# Side-chain replacements in an antibody Fv against a PH domain-containing protein

## The starting design

The target is a PH domain-containing protein from Eubacteriales, possibly just one domain of it. The binder is an antibody Fv, numbered sequentially along each chain.

Target: MTKRERDNWIVNIENTAAVIESQLGAAVVEAVFRRYGAHGTGDLRSSDLPDIFSELYAIEADLN

Starting design: VH: EVQLQQSGPELVKPGASVKMSCKASGYTFPYSLVNWVKQSHGKSLEWIGRINIDNGVTFYNQKFKGKATLTVDKSSRTAHMELRSLTSADSALYFCVRSLKKKGVSRRYWGQGTTVTVSS VL: DILLTQSPAILSVSPGERVSFSCRASQSVDKLLHWYQQRTNGSPRLVIKYASILNSGIPSRFSGSGSGTDFTLSINSVESEDIADYYCQQIYDLPSTFGGGTKLEIK

The predicted pose of the binder on its target:
């Protein structure tokens, strides 16, 4: 994964997480990150980015 | 209309394998994760695992590792689950579960279920 | 694995009564708990998401409350169409797990 690709995934993850956090609270987002051994976007493995985004995006879908 | 369609019922002998399918239609946007759930006779619900239909990455409930295999057919975007070495304990109703969006509205859909009956 | 304990196994009430379903988790699941309704021969239907959010298309007589380990689904005036099995599901940790269910009967 290129740095540009990684940065694009991180932006999308952060945007989606912010929406979830505003509606359900930070603990929900933290629980999702913990499943990938992470405390924030900075310590996510590049190989996990599409899957964590999919999980966060599915939560956002539930909020609509 | 949005649909999450599963393959038909299976009557099989002990020791056999079965492969079932889950296909979504009628959506404008399909979320990537497909979950599979077993409902045993009498009520019990168990999460089997999930697959990311875009990249094939899987997470399994440890209880179902070696029993269930989740795959995706990329050309049709159909999710599949194979159950191997079937016993009477595998007789159950199996659901796929997925979020789908149409015209800005997202909902969680459960398929109609695939019944697996293992008999000698 | 996070154990979800639903009680009682059967609730038997008269039409128009309020009913409450209990789900208790073996450890905190924050608000990451869903409630499902399953009618005879039907697929599960999401009723309450994230402990307290009413799912689109579900009647307003349904509500959910709780956070952490203790969760309640309530129907404030039971109707005959509410006869079903009700399940809680946690999505906090993998594997995701379900409660054993509570059957709602109408007298």
């Amino acid at each position: 994964m290129t740095k540009r690709e990684r940065d694009n995934w991180i932006v999308n993850i952060e945007n989606t997480a912010a929406v979830i956090e505003s509606q359900l609270g930070a603990a929900v987002v933290e629980a999702v990150f913990r499943r990938y051994g992470a405390h924030g976007t900075g310590d996510l493995r590049s190989s996990d980015l599409p899957d964590i985004f999919s999980e966060l995006y599915a939560i956002e879908a539930d909020l609509n | 209309e949005v649909q999450l369609q599963q393959s038909g019922p299976e009557l099989v002998k002990p020791g056999a394998s079965v492969k079932m399918s889950c296909k979504a239609s009628g959506y404008t946007f399909p979320y990537s994760l497909v979950n599979w759930v077993k409902q045993s006779h009498g009520k019990s619900l168990e999460w089997i695992g999930r697959i990311n239909i875009d990249n094939g990455v899987t997470f399994y409930n440890q209880k179902f590792k070696g029993k269930a295999t989740l795959t995706v057919d990329k050309s049709s975007r159909t999710a599949h689950m194979e159950l191997r070495s079937l016993t009477s304990a595998d007789s159950a109703l199996y659901f796929c579960v997925r979020s789908l969006k149409k015209k800005g509205v997202s909902r969680r859909y459960w398929g109609q279920g695939t019944t697996v009956t293992v008999s000698s | 694995d996070i154990l979800l304990t639903q009680s009682p196994a059967i609730l038997s009430v008269s039409p128009g009564e309020r009913v409450s379903f209990s789900c208790r988790a073996s450890q905190s699941v924050d608000k990451l708990l869903h409630w499902y309704q399953q009618r005879t021969n039907g697929s599960p239907r999401l009723v309450i998401k994230y402990a307290s959010i009413l799912n689109s298309g579900i009647p307003s007589r349904f509500s959910g409350s709780g956070s952490g380990t203790d969760f309640t689904l309530s129907i404030n005036s039971v109707e005959s169409e509410d006869i079903a099995d009700y399940y809680c599901q946690q999505i906090y940790d993998l594997p995701s797990t379900f409660g054993g269910g509570t059957k709602l009967e109408i007298k």

The Fv sits against the target's helices. Its heavy chain covers target Y36, S54, Y57 and A61, with salt bridges from heavy R50 to target E55 and heavy R108 to target D62. Its light chain reaches target L24, V28, A31, R34, R35, I59 and D62.

All structures and outcomes here are computed predictions, untested by experiment. Each round is compared with the baseline, the best design up to that point.

## Round 1: heavy F29Y

Heavy F29, in CDR-H1, rests against target Y57. Against the target, the F29Y form is predicted to perform on a par with the baseline, which stays.

The tyrosine makes no lasting contact, while heavy N52 gains a hydrogen bond to target D51. The ring contact may be minor, or its loss may be offset.

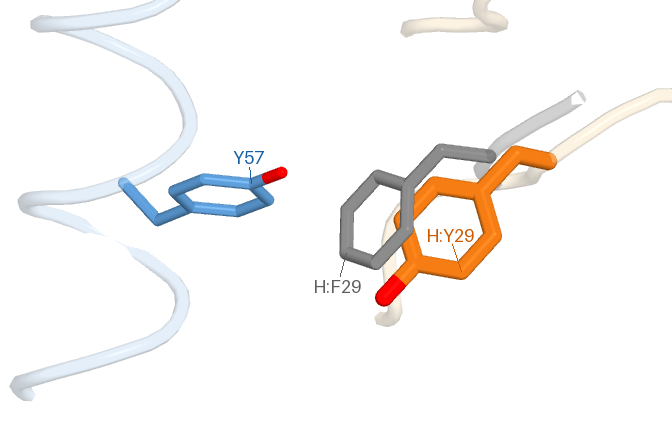
Heavy F29Y near target Y57, with the old side chain gray, the new one orange and target residues blue. These views use one predicted model apiece and draw its polar contacts as dashes; only those that persist from model to model count as bonds in the text.

## Round 2: heavy F59L and light Y50H

Heavy F59 (CDR-H2) leans on target Y36. Light Y50 (CDR-L2) lies against target L24, I59 and D62, and hydrogen-bonds to D62. The pair's predicted effect is to weaken binding, so the baseline stands.

The variant cannot be placed reliably. Both side chains shrink, which may cost packing, but their effects cannot be separated.

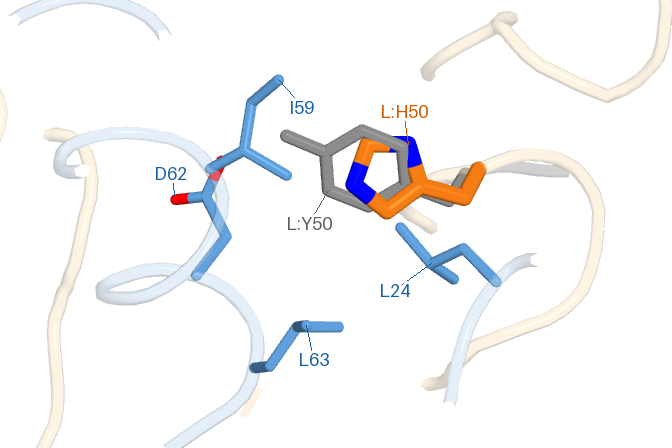
Light Y50H, overlaid on the earlier pose, with target L24, I59, D62 and L63.

## Round 3: heavy Y31R and light I53S

Heavy Y31 (CDR-H1) covers target Y57 and A61, while light I53 (CDR-L2) grazes target L24 and L63. These replacements lower predicted affinity sharply and are dropped.

No dependable pose emerges. Both put more polar groups beside largely nonpolar surface, a plausible cost.

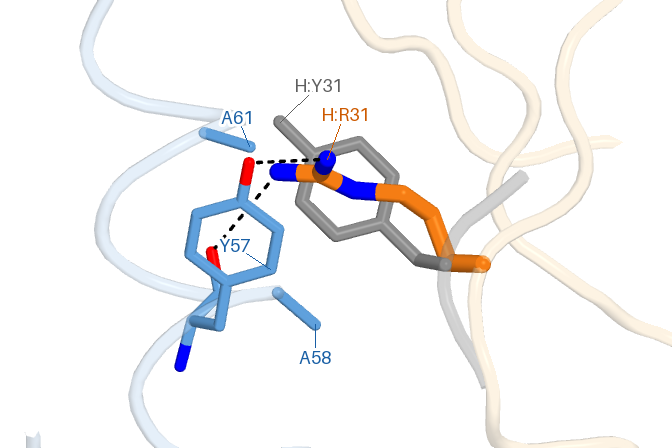
Heavy Y31R with target Y57, A58 and A61.

## Round 4: heavy F29K and heavy R108K

Heavy F29 touches target Y57, and heavy R108 (CDR-H3) pairs with target D62. All told, this variant is expected to bind more weakly and is set aside.

Its position is uncertain. Lysine keeps arginine's charge but has less reach and fewer hydrogen-bond donors; that may matter, as may losing the phenylalanine.

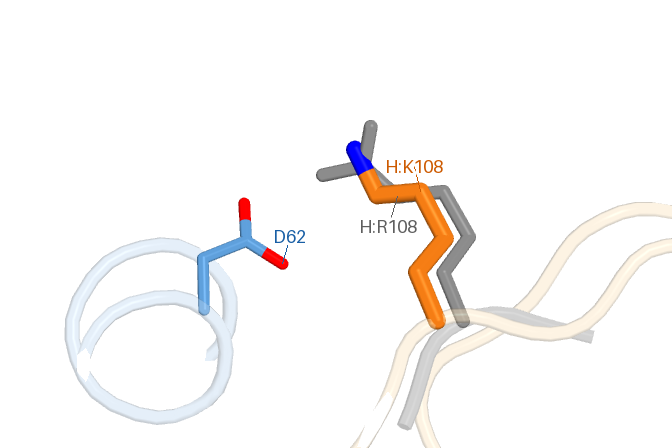
Heavy R108K with target D62.

## Round 5: heavy S32G and light D30S

Heavy S32 (CDR-H1) only brushes target S54, as light D30 (CDR-L1) does target A27. After both replacements, the binder is predicted to hold on more loosely than the baseline, which remains.

The pose is again unresolved, and such faint original contacts do not explain the loss.

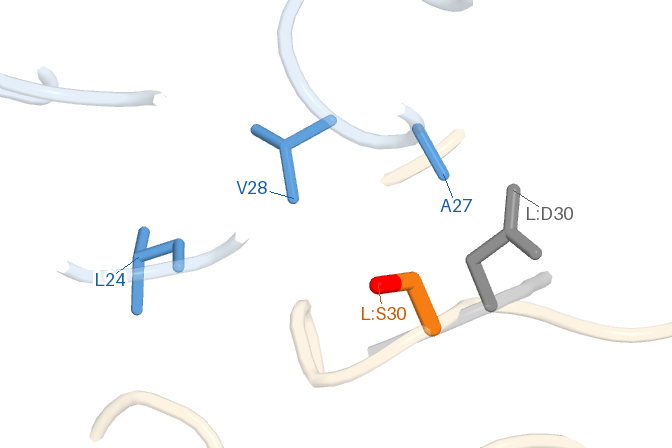
Light D30S with target L24, A27 and V28.

## Round 6: heavy D54Y and heavy V57H

Neither heavy D54 nor heavy V57, both in CDR-H2, touches the target consistently. The double replacement performs better in the prediction and becomes the baseline.

Heavy Y54 lies against target W9 and P50, and heavy H57 packs and hydrogen-bonds with target D51. Heavy N52 and N55 also gain hydrogen bonds to D51. The pair probably helps by covering ring-shaped side chains and trading a nearby negative charge for donors around the target's carboxylate.

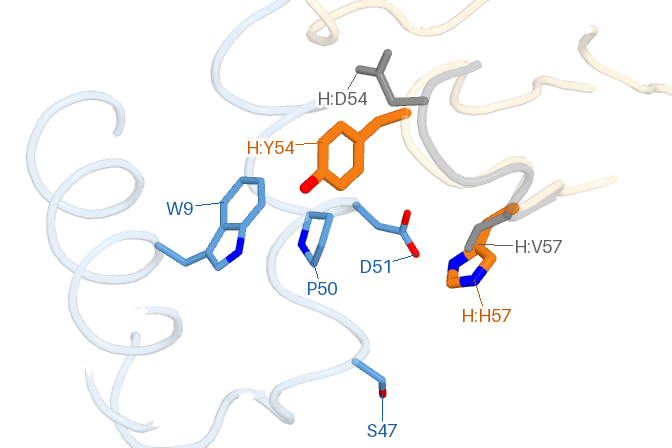
Heavy V57H and D54Y with target W9, S47, P50 and D51.

## Round 7: heavy Y31S and heavy N55Y

Heavy Y31 sits on target Y57 and A61, and heavy N55 hydrogen-bonds to target D51. Together, the replacements weaken modelled binding, and neither is kept.

Heavy S31 loses steady contact. Heavy Y55 gives up the D51 bond and meets target P50, while heavy Y54 loses both W9 and P50, suggesting competition between the tyrosines. A new hydrogen bond from heavy S32 to target S54 apparently cannot compensate.

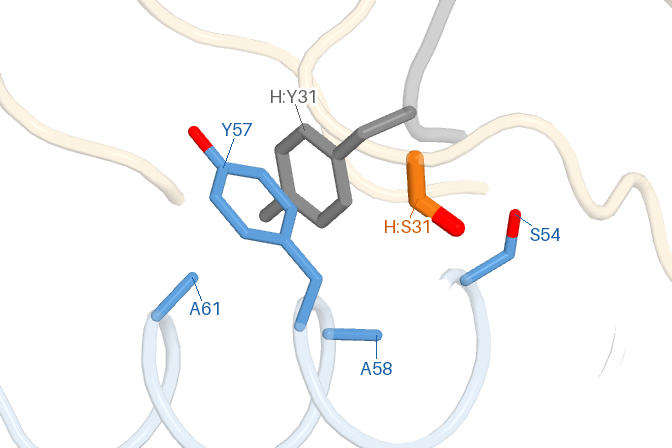
Heavy Y31S with target S54, Y57, A58 and A61.

## Round 8: heavy L33F

Heavy L33 (CDR-H1) contacts target S54 and E55. This replacement raises predicted affinity and joins the baseline.

The phenylalanine rests on target D51 and S54, and heavy Y31 gains contact with S54. A broad ring likely fills this space more fully, even beside polar residues.

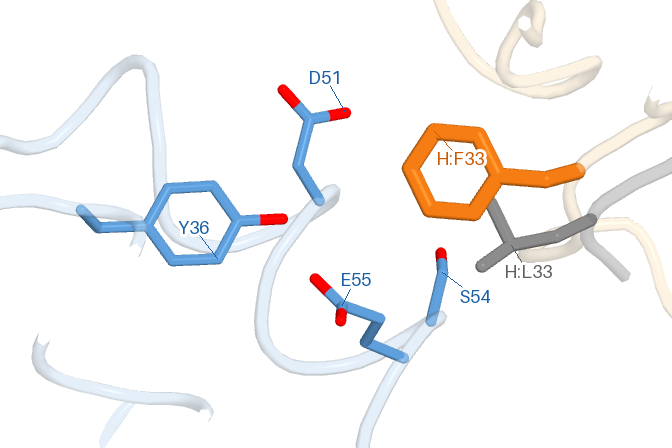
Heavy L33F with target Y36, D51, S54 and E55.

## Round 9: heavy F29L

Heavy F29 now touches target F53 as well as Y57. All told, the F29L variant is predicted to bind about the same, leaving the baseline unchanged.

Leucine keeps only Y57. Heavy Y31 gains contact with Y57 but loses a backbone hydrogen bond to target S54. An aromatic ring seems unnecessary at heavy 29.

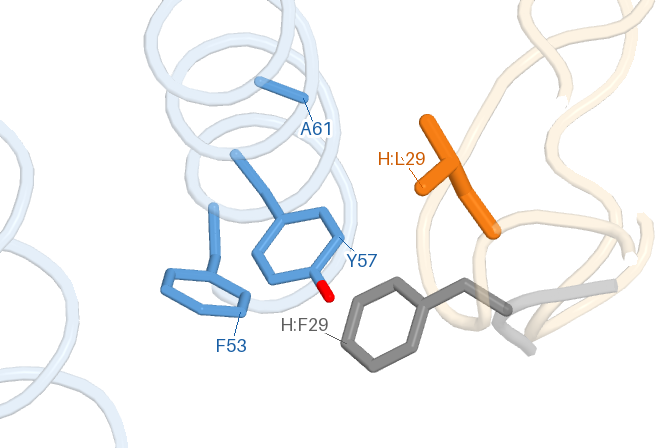
Heavy F29L with target F53, Y57 and A61.

## Round 10: heavy F29Q and light D30Y

Heavy F29 lies against target F53 and Y57, while light D30 skims target A27 and V28. With both replaced, the modelled hold is far looser, and the baseline stands.

Glutamine scarcely reaches Y57, while light Y30 settles on A27. Lost hydrophobic packing, the lost aspartate or both could be responsible.

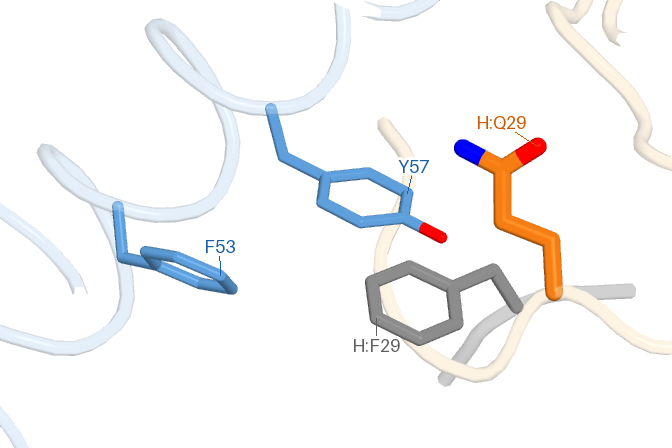
Heavy F29Q with target F53 and Y57.

## Round 11: light K49R

Light K49, a framework residue, touches target D62 and hydrogen-bonds to its backbone. The K49R form is predicted to perform worse and is discarded.

Arginine keeps those contacts and adds a hydrogen bond to the backbone of target L63, and heavy R107 meets target A61. However, light Y50 loses its hydrogen bond to D62. The bulkier group may disturb a neighbouring interaction worth more than the additions.

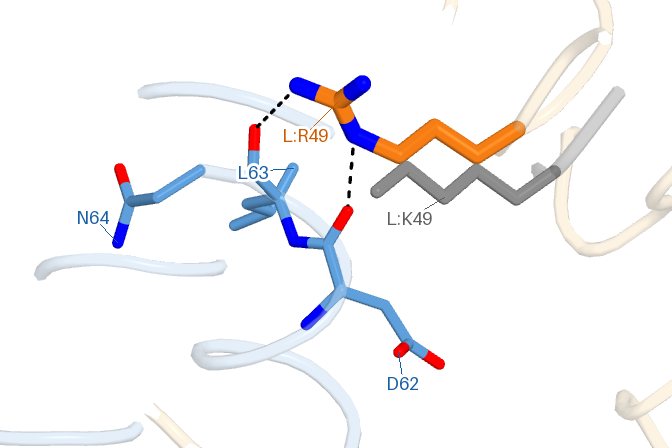
Light K49R with target D62, L63 and N64.

## Round 12: heavy S99R and heavy S106V

In CDR-H3, heavy S99 has no lasting contact and heavy S106 touches target A61. The computed effect is to strengthen binding, and both replacements enter the baseline.

Heavy R99 lies along target A58 and forms a salt bridge with target D62, while heavy V106 offers A61 a nonpolar partner. Together these seem to outweigh the contacts lost between heavy F29 and target F53, and between heavy Y31 and target S54.

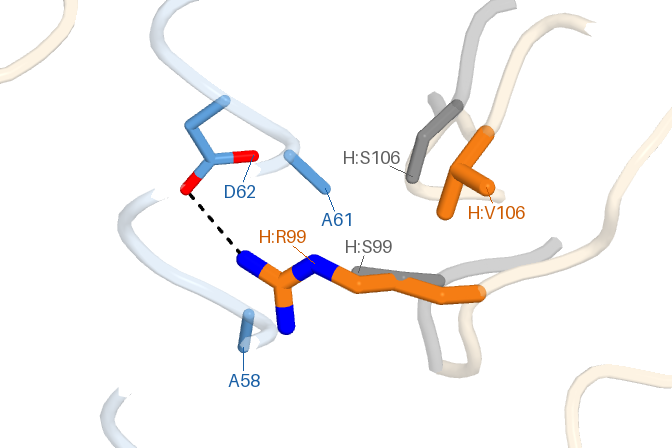
Heavy S106V and S99R with target A58, A61 and D62.

## Round 13: light D30R

Light D30 makes only glancing contact with target A27 and V28. The replacement lowers predicted affinity, so aspartate stays.

Arginine lies against A27, which does not explain the loss. Serine and tyrosine here also accompanied weaker predictions, though alongside other replacements. The negative charge may be useful, or aspartate may support the loop's shape.

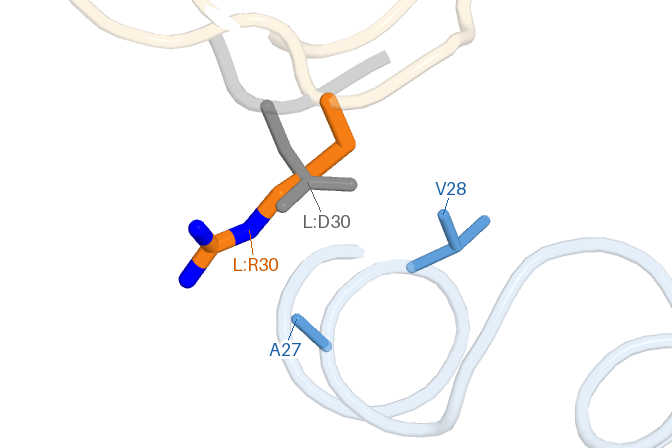
Light D30R with target A27 and V28.

## Round 14: heavy R99K

Heavy R99 contacts target A58 and pairs with target D62. All told, the R99K variant is expected to bind more weakly, and arginine is retained.

Lysine preserves both interactions and adds a hydrogen bond to the A58 backbone, while heavy Y31 gains target S54 and Y57. These contacts leave the loss unexplained, although arginine's flat, multi-donor group may fit the carboxylate better.

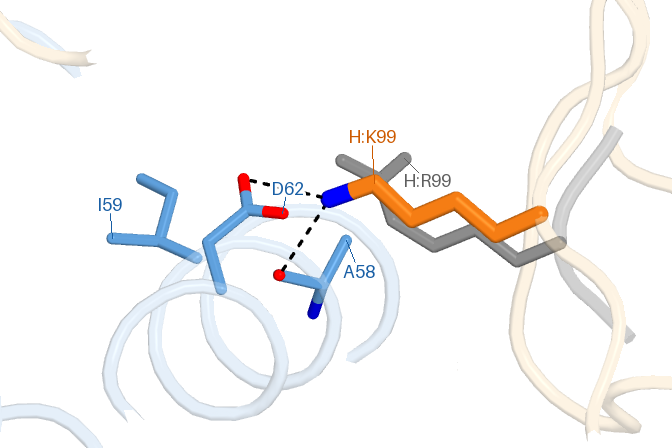
Heavy R99K with target A58, I59 and D62.

## Round 15: heavy F29G and light K31F

Heavy F29 rests on target Y57, and light K31 (CDR-L1) just reaches target L24. After these replacements, the predicted hold is far looser, and the baseline is kept.

Light F31 covers target L24 and V28, but glycine makes no steady contact. Heavy P30 and Y31 gain Y57, and P30 bonds through its backbone to target S54. Meanwhile heavy Y31 loses target W9 and F53, and heavy F33 loses target E55. Glycine may unsettle CDR-H1, though the light replacement could contribute.

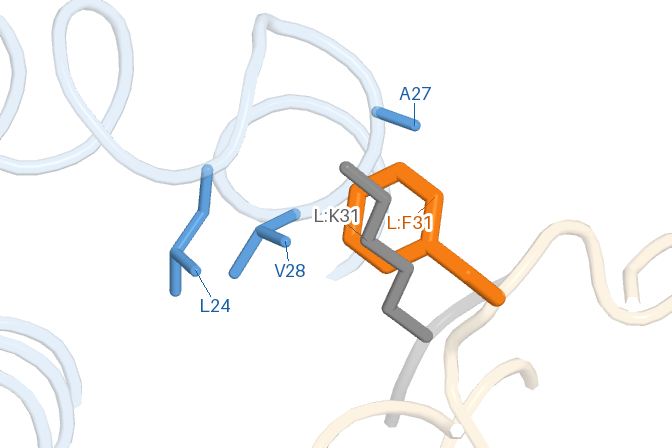
Light K31F with target L24, A27 and V28.

## The resulting design

The best design comes from round 12 and carries heavy L33F, D54Y, V57H, S99R and S106V. It is predicted to bind far better than the start, with a confidently modelled interface.

Final design: VH: EVQLQQSGPELVKPGASVKMSCKASGYTFPYSFVNWVKQSHGKSLEWIGRINIYNGHTFYNQKFKGKATLTVDKSSRTAHMELRSLTSADSALYFCVRRLKKKGVVRRYWGQGTTVTVSS VL: DILLTQSPAILSVSPGERVSFSCRASQSVDKLLHWYQQRTNGSPRLVIKYASILNSGIPSRFSGSGSGTDFTLSINSVESEDIADYYCQQIYDLPSTFGGGTKLEIK

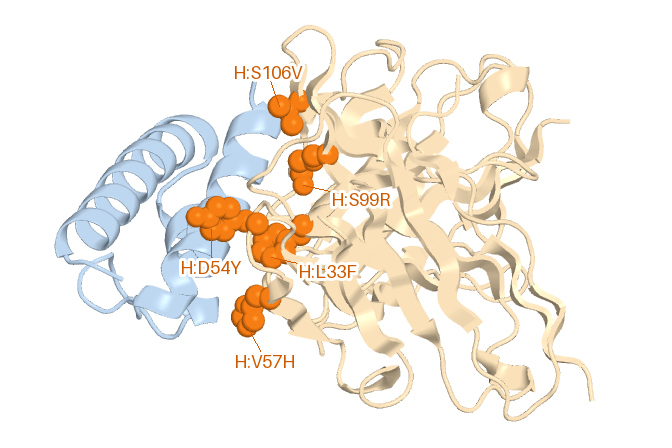
The final complex, with the target pale blue, the binder pale orange and side chains that differ from the start as orange spheres.

## What this target wants

The predictions favor hydrogen-bond donors and positive charge around the target's acidic residues. Heavy N52, N55 and H57 surround target D51, and heavy R50 pairs with target E55. Target D62 takes heavy R99 and R108 together with light K49 and Y50. Arginine is preferred over lysine at heavy 99, and the reverse at light 49.

They also favor aromatic cover: heavy F33 over target D51, S54 and E55, heavy Y54 on target W9 and P50, and heavy Y31 on target W9 and F53. Heavy V106 meets target A61, light L32 meets target V28, and light I91, Y92 and L94 hold the region around target R35, though these last four go unvaried.

Heavy 29 tolerates phenylalanine, tyrosine or leucine. The predictions discourage arginine at light 30 and, on evidence from paired replacements only, lysine, glutamine or glycine at heavy 29, removing heavy Y31, or placing a second tyrosine at heavy 55. Added contacts appear most useful when they spare the hydrogen bonds and packing already around target D51 and D62.